# Mutational analysis of a minibinder against a DUF4412 domain-containing protein

Target, a DUF4412 domain-containing protein from Dehalococcoidia: MIITNPEGLTLTNTIWFENNKMRSEMVTEGETVITLTNFDTRTVYIYYPSENMAIRATYEPVETALDETEGIEQYNPEIIGTEMLDGKECLVIQYYIEGATTKMWIWKEYGFAIRIEVRDYQGLTVVQYKNISFSDIDDSLFELPAGVEIFDIPGV

Starting minibinder: FKRLLRKQALQNGDIIWQYEAFKIVKAKYKKQGRNLKQLKDLDPEEYEAWKEVYAEIKEEGEKEIDNFF

The two are predicted to dock like this:
């Protein structure tokens, strides 16, 4: 996932999602930060491999970027057309909510939005998904390694 | 959509900011012979020190997230 804000600043992370679990990897200043989320238990680990430690917390549910195609019909979306994006046939839709125009490129085969443009008074924000794979994911990717020190955040 | 990304960033940030504040408090009291490992181990004085550091870190972190989004 690549997020570009109106000023051209970017955030990049790598995401794995399977069986209501998510792994997110981001590299900041040469340091890897890994987030492991279990949506069934509402548990998050923020794991720092260089420090051999993880922060454990519970979280309140928030919609993820992966859920953004669900329930979009309630926004009265306009179908713009179809378009090839990164070799993928996409349905292009647009809707307006709360002073912002959202345009989505939905990969028709899987129903997944691979590009999202949000235009508001601050300018254009772009979200892109690259290098998408549907291969089976090793369950160990959603687990902490053995021996990681855990720091507990009290519940919300 | 943009609001959801901001909300998720703030949630994850708050978890990190609490830990960062704990590290500062741990380092301060380690010089006095305390070996703090968890938030629940803080006595009332240490907890108040943590709250002050956390409030400062949170304020700066929230500004940074708001500036991006």
């Amino acid at each position: 996932m690549i997020i570009t804000n109106p000023e051209g600043l970017t955030l990049t992370n790598t995401i794995w999602f399977e069986n209501n679990k998510m792994r997110s990897e981001m590299v900041t200043e040469g340091e890897t930060v890994i987030t492991l989320t279990n949506f069934d238990t509402r548990t998050v680990y923020i794991y720092y491999p260089s420090e051999n430690m993880a922060i454990r917390a519970t979280y309140e549910p928030v919609e993820t970027a992966l859920d953004e195609t669900e329930g979009i019909e309630q926004y009265n979306p306009e179908i713009i057309g179809t378009e090839m994006l990164d070799g993928k046939e996409c349905l292009v839709i647009q809707y307006y909510i709360e002073g912002a125009t959202t345009k989505m490129w939905i990969w028709k085969e899987y129903g997944f939005a691979i590009r999202i443009e949000v235009r508001d008074y601050q300018g254009l924000t772009v979200v892109q998904y690259k290098n998408i794979s549907f291969s089976d994911i090793d369950d160990s990717l959603f687990e902490l390694p053995a021996g990681v020190e855990i720091f507990d955040i009290p519940g919300v | 959509f943009k609001r959801l990304l901001r909300k998720q960033a703030l949630q994850n940030g708050d978890i990190i900011w609490q830990y960062e504040a704990f590290k500062i408090v741990k380092a301060k009291y380690k010089k006095q012979g305390r070996n703090l490992k968890q938030l629940k181990d803080l006595d009332p004085e240490e907890y108040e020190a943590w709250k002050e550091v956390y409030a400062e870190i949170k304020e700066e972190g929230e500004k940074e997230i708001d500036n991006f989004f």

The site comprised largely hydrophobic target strands, with acidic residues in nearby helices and loops. The binder engaged it through its N-terminus, first helix, connecting loop and Phe68 in the second helix. All structures and effects on binding were computed, not measured.

Each variant was compared with the parent sequence, the best design up to that point. Mutated residues are the binder's, and their contact partners are the target's.

## Ile15Tyr/Ile16Leu

Ile15Tyr/Ile16Leu gave a worse predicted binder. In the first helix, Tyr15 kept target Ile46 and Ala57 but exchanged Ile55 for Ile153, while Leu16 moved from Ile46 to Tyr48. Disturbed hydrophobic packing may have outweighed a new salt bridge from binder Lys23 to target Glu51.

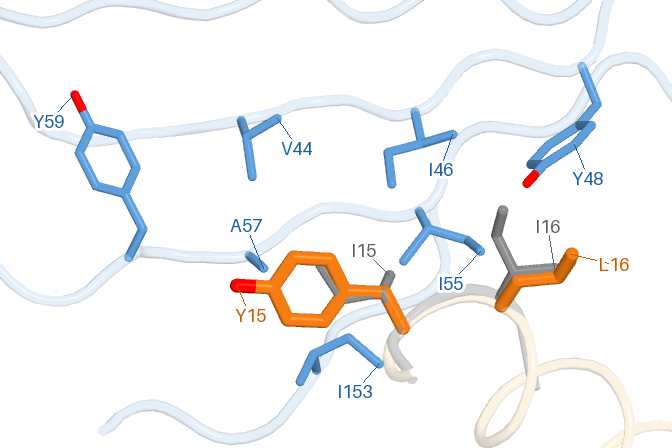
Ile15Tyr/Ile16Leu near target Ile46, Tyr48, Ile55 and Ala57, with old side chains gray, new ones orange and target residues blue. Here and below, any dashes link polar atoms that lie close in one sampled model; the text counts only contacts that most of the models share.

## Lys2Val/Phe69Ile

Introducing Lys2Val/Phe69Ile left predicted binding about the same. Val2 retained target Val118 but lost the lysine's salt bridge to Asp120 and hydrogen bond to Gln122, suggesting that these were dispensable. Terminal residue 69 only grazed Gln122 in either form.

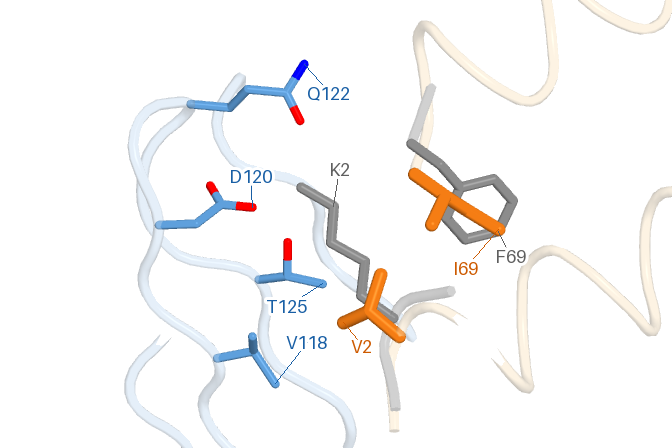
Lys2Val/Phe69Ile with target Val118, Asp120 and Gln122.

## Gln11Met/Lys37Phe

Gln11Met/Lys37Phe was expected to leave binding essentially as it was. Met11 traded packing on target Tyr59 and a hydrogen bond to the Glu60 backbone for packing on Val62, possibly an even exchange. Loop residue 37 remained marginal to Phe151.

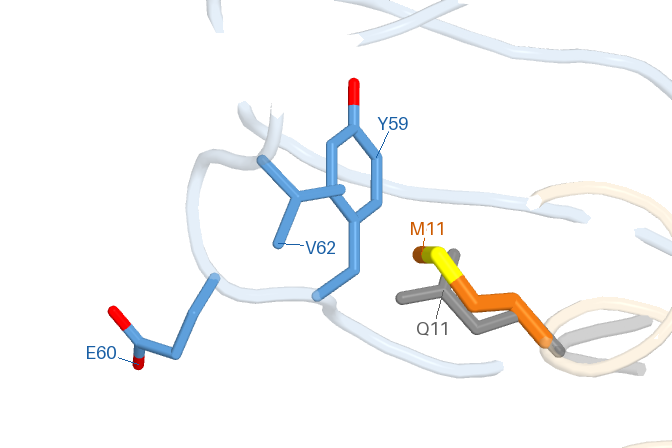
Gln11Met with target Tyr59, Glu60 and Val62.

## Phe1Leu/Lys2Arg/Phe22Pro

Compared with the parent sequence, Phe1Leu/Lys2Arg/Phe22Pro produced far looser predicted binding. No reliable complex was obtained, so new contacts could not be assessed. Phe22 had packed against target Phe151, and proline there could have disrupted the first helix, although its effect was not isolated.

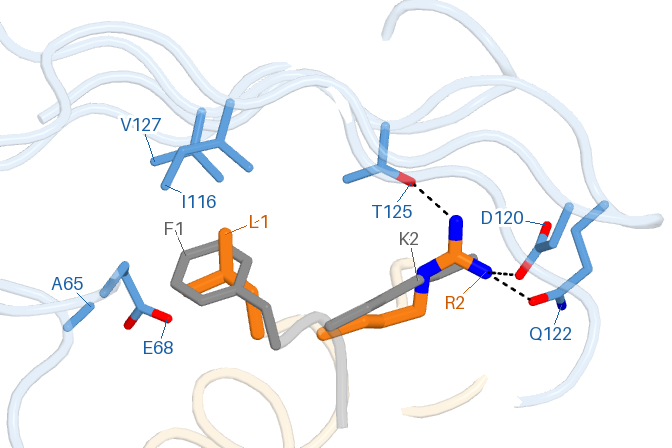
Phe1Leu and Lys2Arg with target Glu68, Ile116, Asp120 and Gln122.

## Lys2His/Leu4Asn

The binder with Lys2His/Leu4Asn was a stronger predicted hit and became the parent sequence. His2 kept only target Val118. Asn4 hydrogen-bonded to Glu63, where leucine had merely packed, and an amide plausibly suited that carboxylate better. Binder Gln8 also gained contact with target Val62.

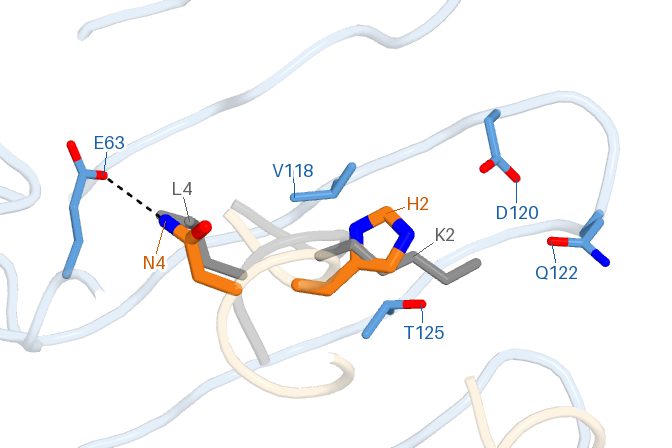
Lys2His/Leu4Asn with target Glu63, Val118 and Asp120.

## His2Lys/Gln11Glu/Gln38Asn

The His2Lys/Gln11Glu/Gln38Asn variant lost predicted affinity. Lys2 recovered its bonds to target Asp120 and Gln122, but Glu11 lost the Glu60 backbone hydrogen bond and brought like charges close. In the loop, the shorter Asn38 lost glutamine's hydrogen bonds to the Ile150 and Asp152 backbone.

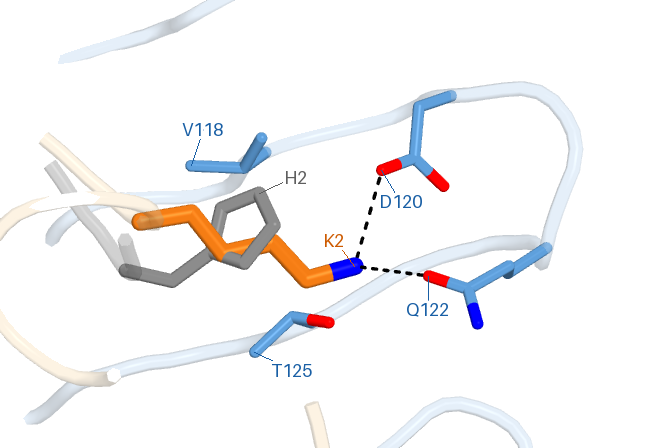
His2Lys with target Val118, Asp120 and Gln122.

## Phe1Tyr/Ile16Leu

Phe1Tyr/Ile16Leu gave a far worse predicted binder. Tyr1 preserved packing on target Glu68, Ile116 and Val127 and added a hydrogen bond to Glu68. Leu16 again left Ile46, now only brushing Tyr48 and Ile55. That loss may have contributed, but the contacts did not explain so large a decline.

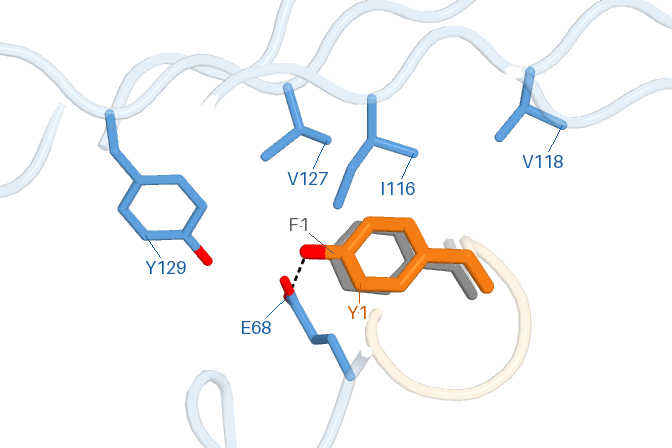
Phe1Tyr with target Glu68, Ile116 and Val127.

## Phe1Met/Ile15Phe

Introducing Phe1Met/Ile15Phe raised predicted binding, and both mutations were carried forward. Met1 kept the partners of Phe1. Phe15 gave up target Ile55 but spread across Val44, Ile46, Ala57, Tyr59 and Ile153, suggesting a good match between its nonpolar ring and these strands. Binder Gln11 also regained packing on target Tyr59.

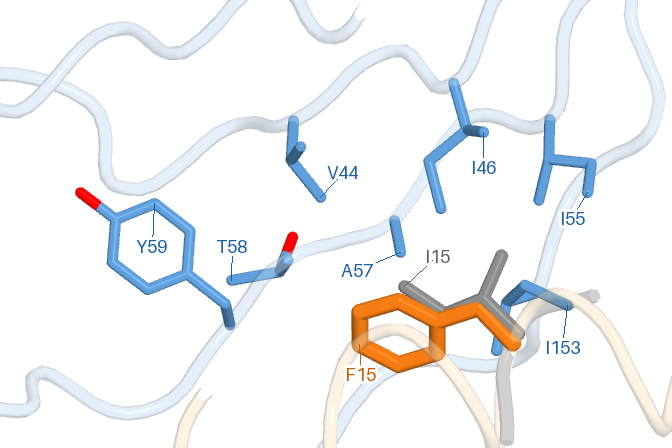
Ile15Phe with target Val44, Ile46, Ala57, Tyr59 and Ile153.

## Leu36Val/Asp66Asn

Leu36Val/Asp66Asn was expected to leave binding roughly unchanged. Neither the loop position nor the second-helix position contacted the target consistently, before or after. Binder Met1 lost target Val127 without evident cost.

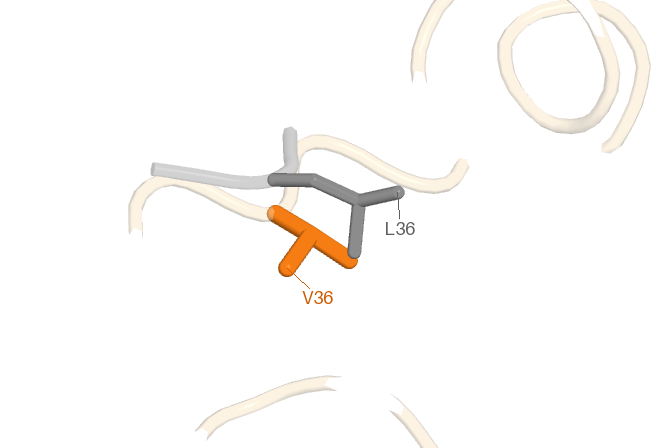
Leu36Val, with no target residue close enough to be drawn.

## Gln18Ile/Tyr19Val

Relative to the parent sequence, Gln18Ile/Tyr19Val produced much looser predicted binding, with no dependable pose. Gln18 had contacted target Ile153, while Tyr19 had packed on Met53, Ile55 and Phe151 and hydrogen-bonded to Glu51. Valine probably could not fill that space, and adjacent β-branched residues may also have destabilized the helix.

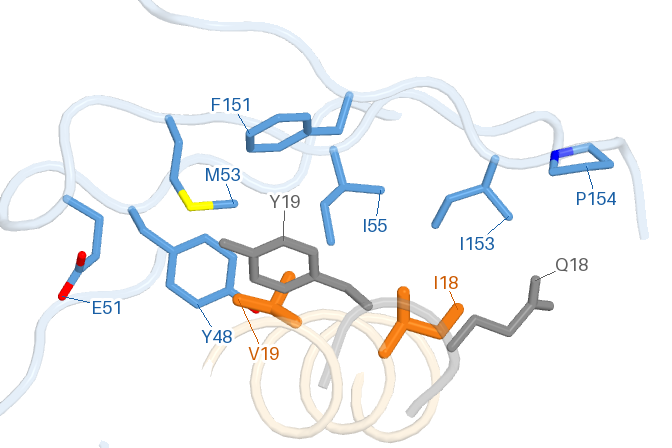
Gln18Ile/Tyr19Val with target Glu51, Met53, Ile55, Phe151 and Ile153.

## Arg3Ile/Lys23Tyr

The binder with Arg3Ile/Lys23Tyr was a far weaker predicted hit. Salt bridges from Arg3 to target Glu98 and from Lys23 to Glu51 disappeared, and the pose shifted. Ile3 settled on Glu68 and Ile116, Met1 lost Ile116 and Val127, and Tyr23 found no stable partner. The charge pairs may have helped to position the helix.

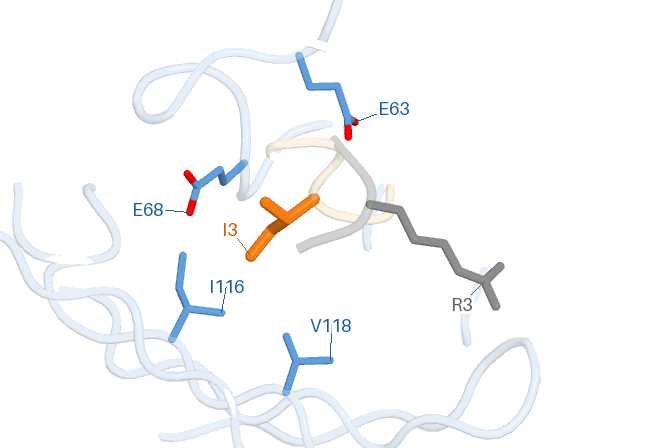
Arg3Ile with target Glu63, Glu68 and Ile116, the old binder overlaid on the new pose.

## Asn4Leu/Gln38Asn

The Asn4Leu/Gln38Asn variant lost predicted affinity. Leu4 packed on target Val62 in place of the hydrogen bond to Glu63. Asn38 held the Asp152 backbone but lost Ile150 and Phe151, consistent with insufficient reach.

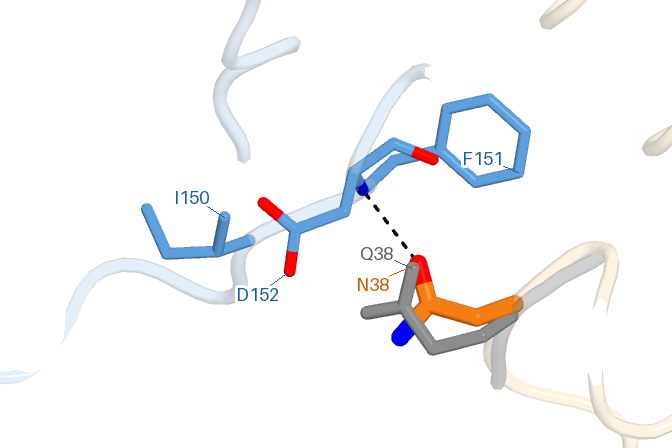
Gln38Asn with target Ile150, Phe151 and Asp152.

## Leu5Asn/Gln38Lys

Leu5Asn/Gln38Lys gave a worse predicted binder. Asn5 still touched target Ile3, but set a polar group against a hydrophobic one. Lys38 lost the backbone hydrogen bonds, perhaps because its amine, unlike glutamine's amide, cannot both donate and accept them.

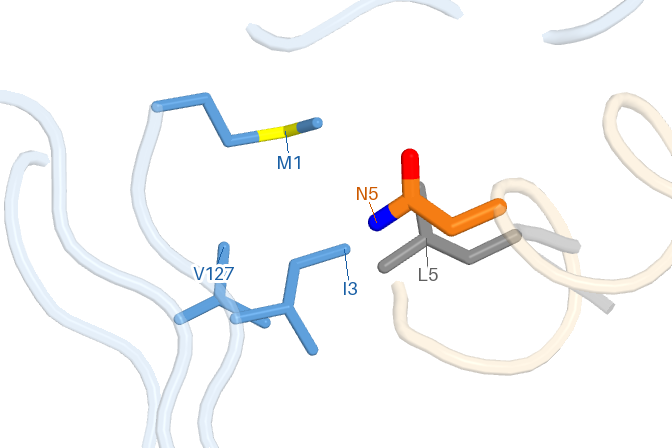
Leu5Asn with target Met1, Ile3 and Val127.

## Gln11Tyr/Tyr19Ile

Introducing Gln11Tyr/Tyr19Ile sharply lowered predicted binding and left no credible pose. Gln11 had bonded to the target Glu60 backbone, and Tyr19 had covered Met53, Ile55 and Phe151. This second collapse after replacing Tyr19 suggested a need for its ring, although both variants carried another mutation.

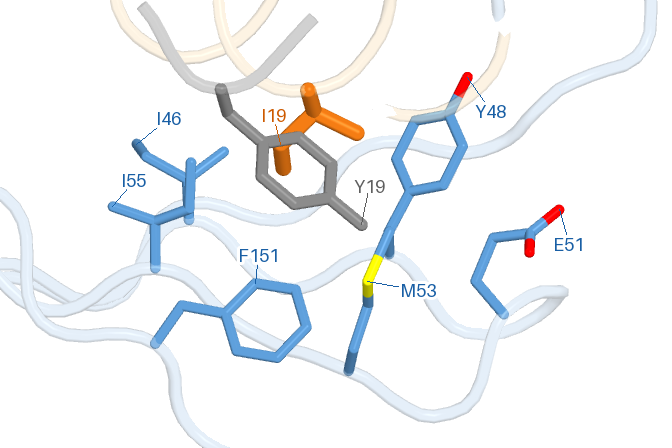
Tyr19Ile with target Glu51, Met53, Ile55 and Phe151.

## Phe15Gln/Lys23Gly

Phe15Gln/Lys23Gly was expected to weaken binding severely. Gln15 lost target Val44 and Tyr59 and placed an amide against nonpolar Ile46, Ala57 and Ile153. Gly23 removed the Glu51 salt bridge and may have made the helix less stable.

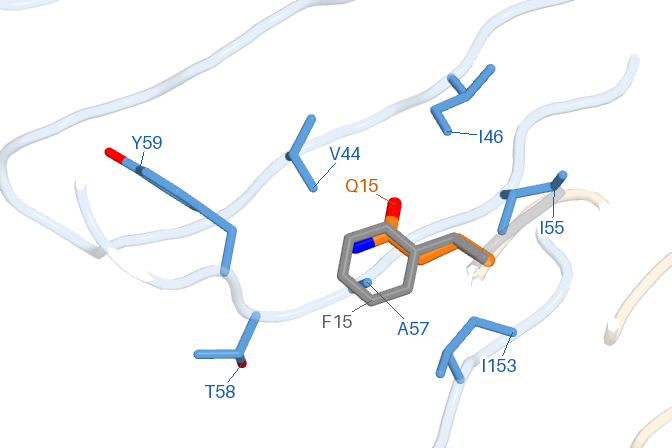
Phe15Gln with target Val44, Ile46, Ala57, Tyr59 and Ile153.

## His2Lys/Asn12Leu/Leu39Met

Compared with the parent sequence, His2Lys/Asn12Leu/Leu39Met produced tighter predicted binding, and all three mutations were retained. Lys2 exchanged target Val118 for bonds to Asp120 and Gln122. Residue 12 moved from Ile46 to Val44, with leucine plausibly suiting the hydrophobic strands. Met39 kept Phe151 and Pro154, and binder Met1 gained target Ala65. The individual contributions were unresolved.

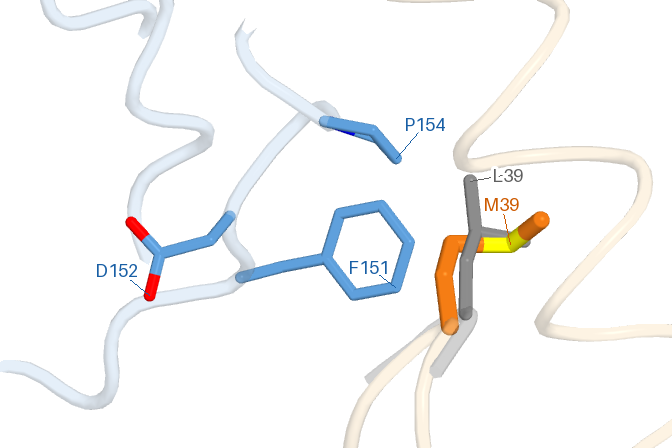
Leu39Met with target Phe151, Asp152 and Pro154.

## Gln18Tyr/Phe22Tyr/Phe68Leu

The binder with Gln18Tyr/Phe22Tyr/Phe68Leu was a much weaker predicted hit. Tyr18 added target Phe151 and Pro154, and Tyr22 kept Phe151, but binder Gln38 lost its backbone hydrogen bonds, possibly through crowding. The smaller Leu68 retained Leu9 and Leu11 while losing Ile3, Thr10 and Asn5, including a backbone hydrogen bond to Asn5.

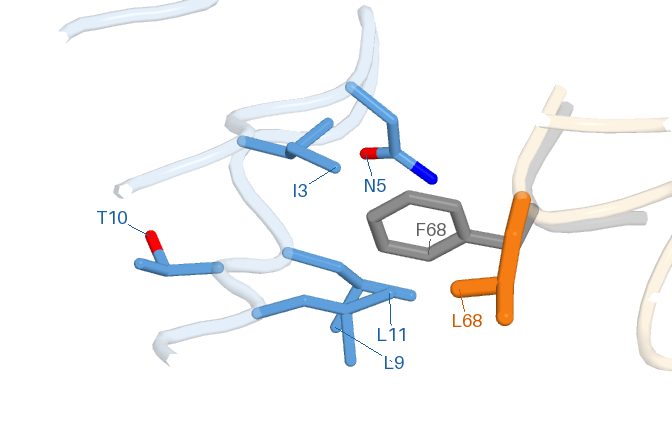
Phe68Leu with target Ile3, Asn5, Leu9, Thr10 and Leu11.

## Met1Leu/Phe15Leu

The Met1Leu/Phe15Leu variant lost predicted affinity. Leu1 kept its partners and added target Val118. Leu15, however, no longer reached Val44 or Tyr59, and binder Leu12 moved from target Val44 to Thr35. Reduced coverage of the strands was a plausible cause.

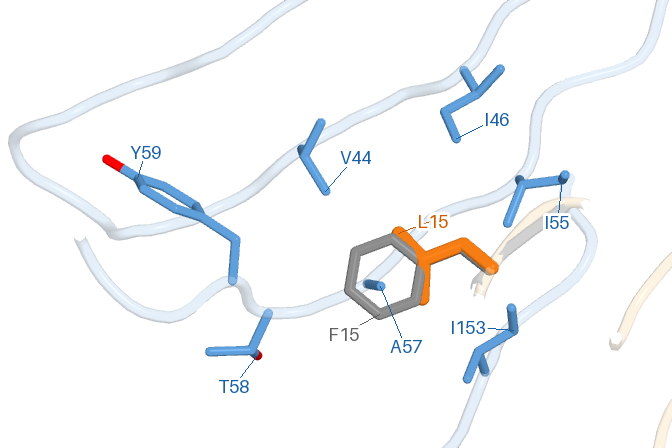
Phe15Leu with target Val44, Ile46, Ala57, Tyr59 and Ile153.

## Final design and target preferences

The best design carried Phe1Met/Leu4Asn/Asn12Leu/Ile15Phe/Leu39Met, with Lys2 restored. Its interface was modelled with confidence, and it was predicted to bind far better than the starting design.

Final sequence: MKRNLRKQALQLGDFIWQYEAFKIVKAKYKKQGRNLKQMKDLDPEEYEAWKEVYAEIKEEGEKEIDNFF

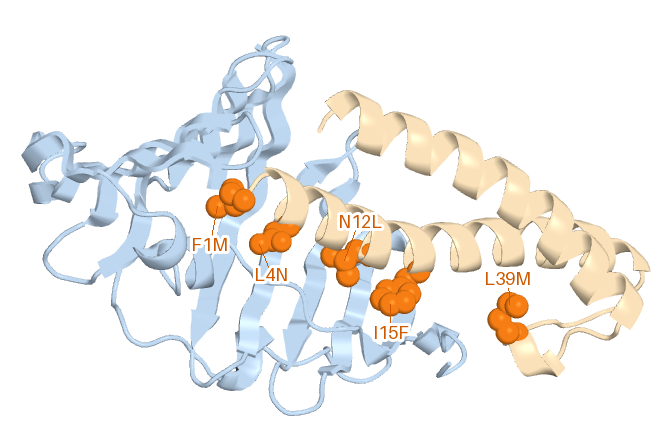
The final complex, with the target pale blue, the binder pale orange and side chains that differ from the start as orange spheres.

Because mutations were always combined, preferences at single positions remained inferences. The predictions favored a hydrophobic core on the target strands: binder Phe15 spanning Val44 to Ile153, flanked by Leu12 and Ile16, with Tyr19 on Met53 and Ile55, and Phe22 and Met39 on Phe151. They also favored nonpolar Met1 on target Ile116 and Val127, Leu5 on Ile3, and aromatic Phe68 on the target's N-terminal strands.

Around this core, they favored binder Asn4 at target Glu63, basic Arg3 and Lys23 at Glu98 and Glu51, and the long amide of Gln38 at the Ile150 and Asp152 backbone. Positions 2, 36, 37, 66 and 69 appeared more tolerant, and position 11 accepted methionine. The predictions argued against smaller side chains at 19 or 68, polar groups or leucine at 15, leucine at 16, proline or glycine in the first helix, and replacing Lys23 or Gln38.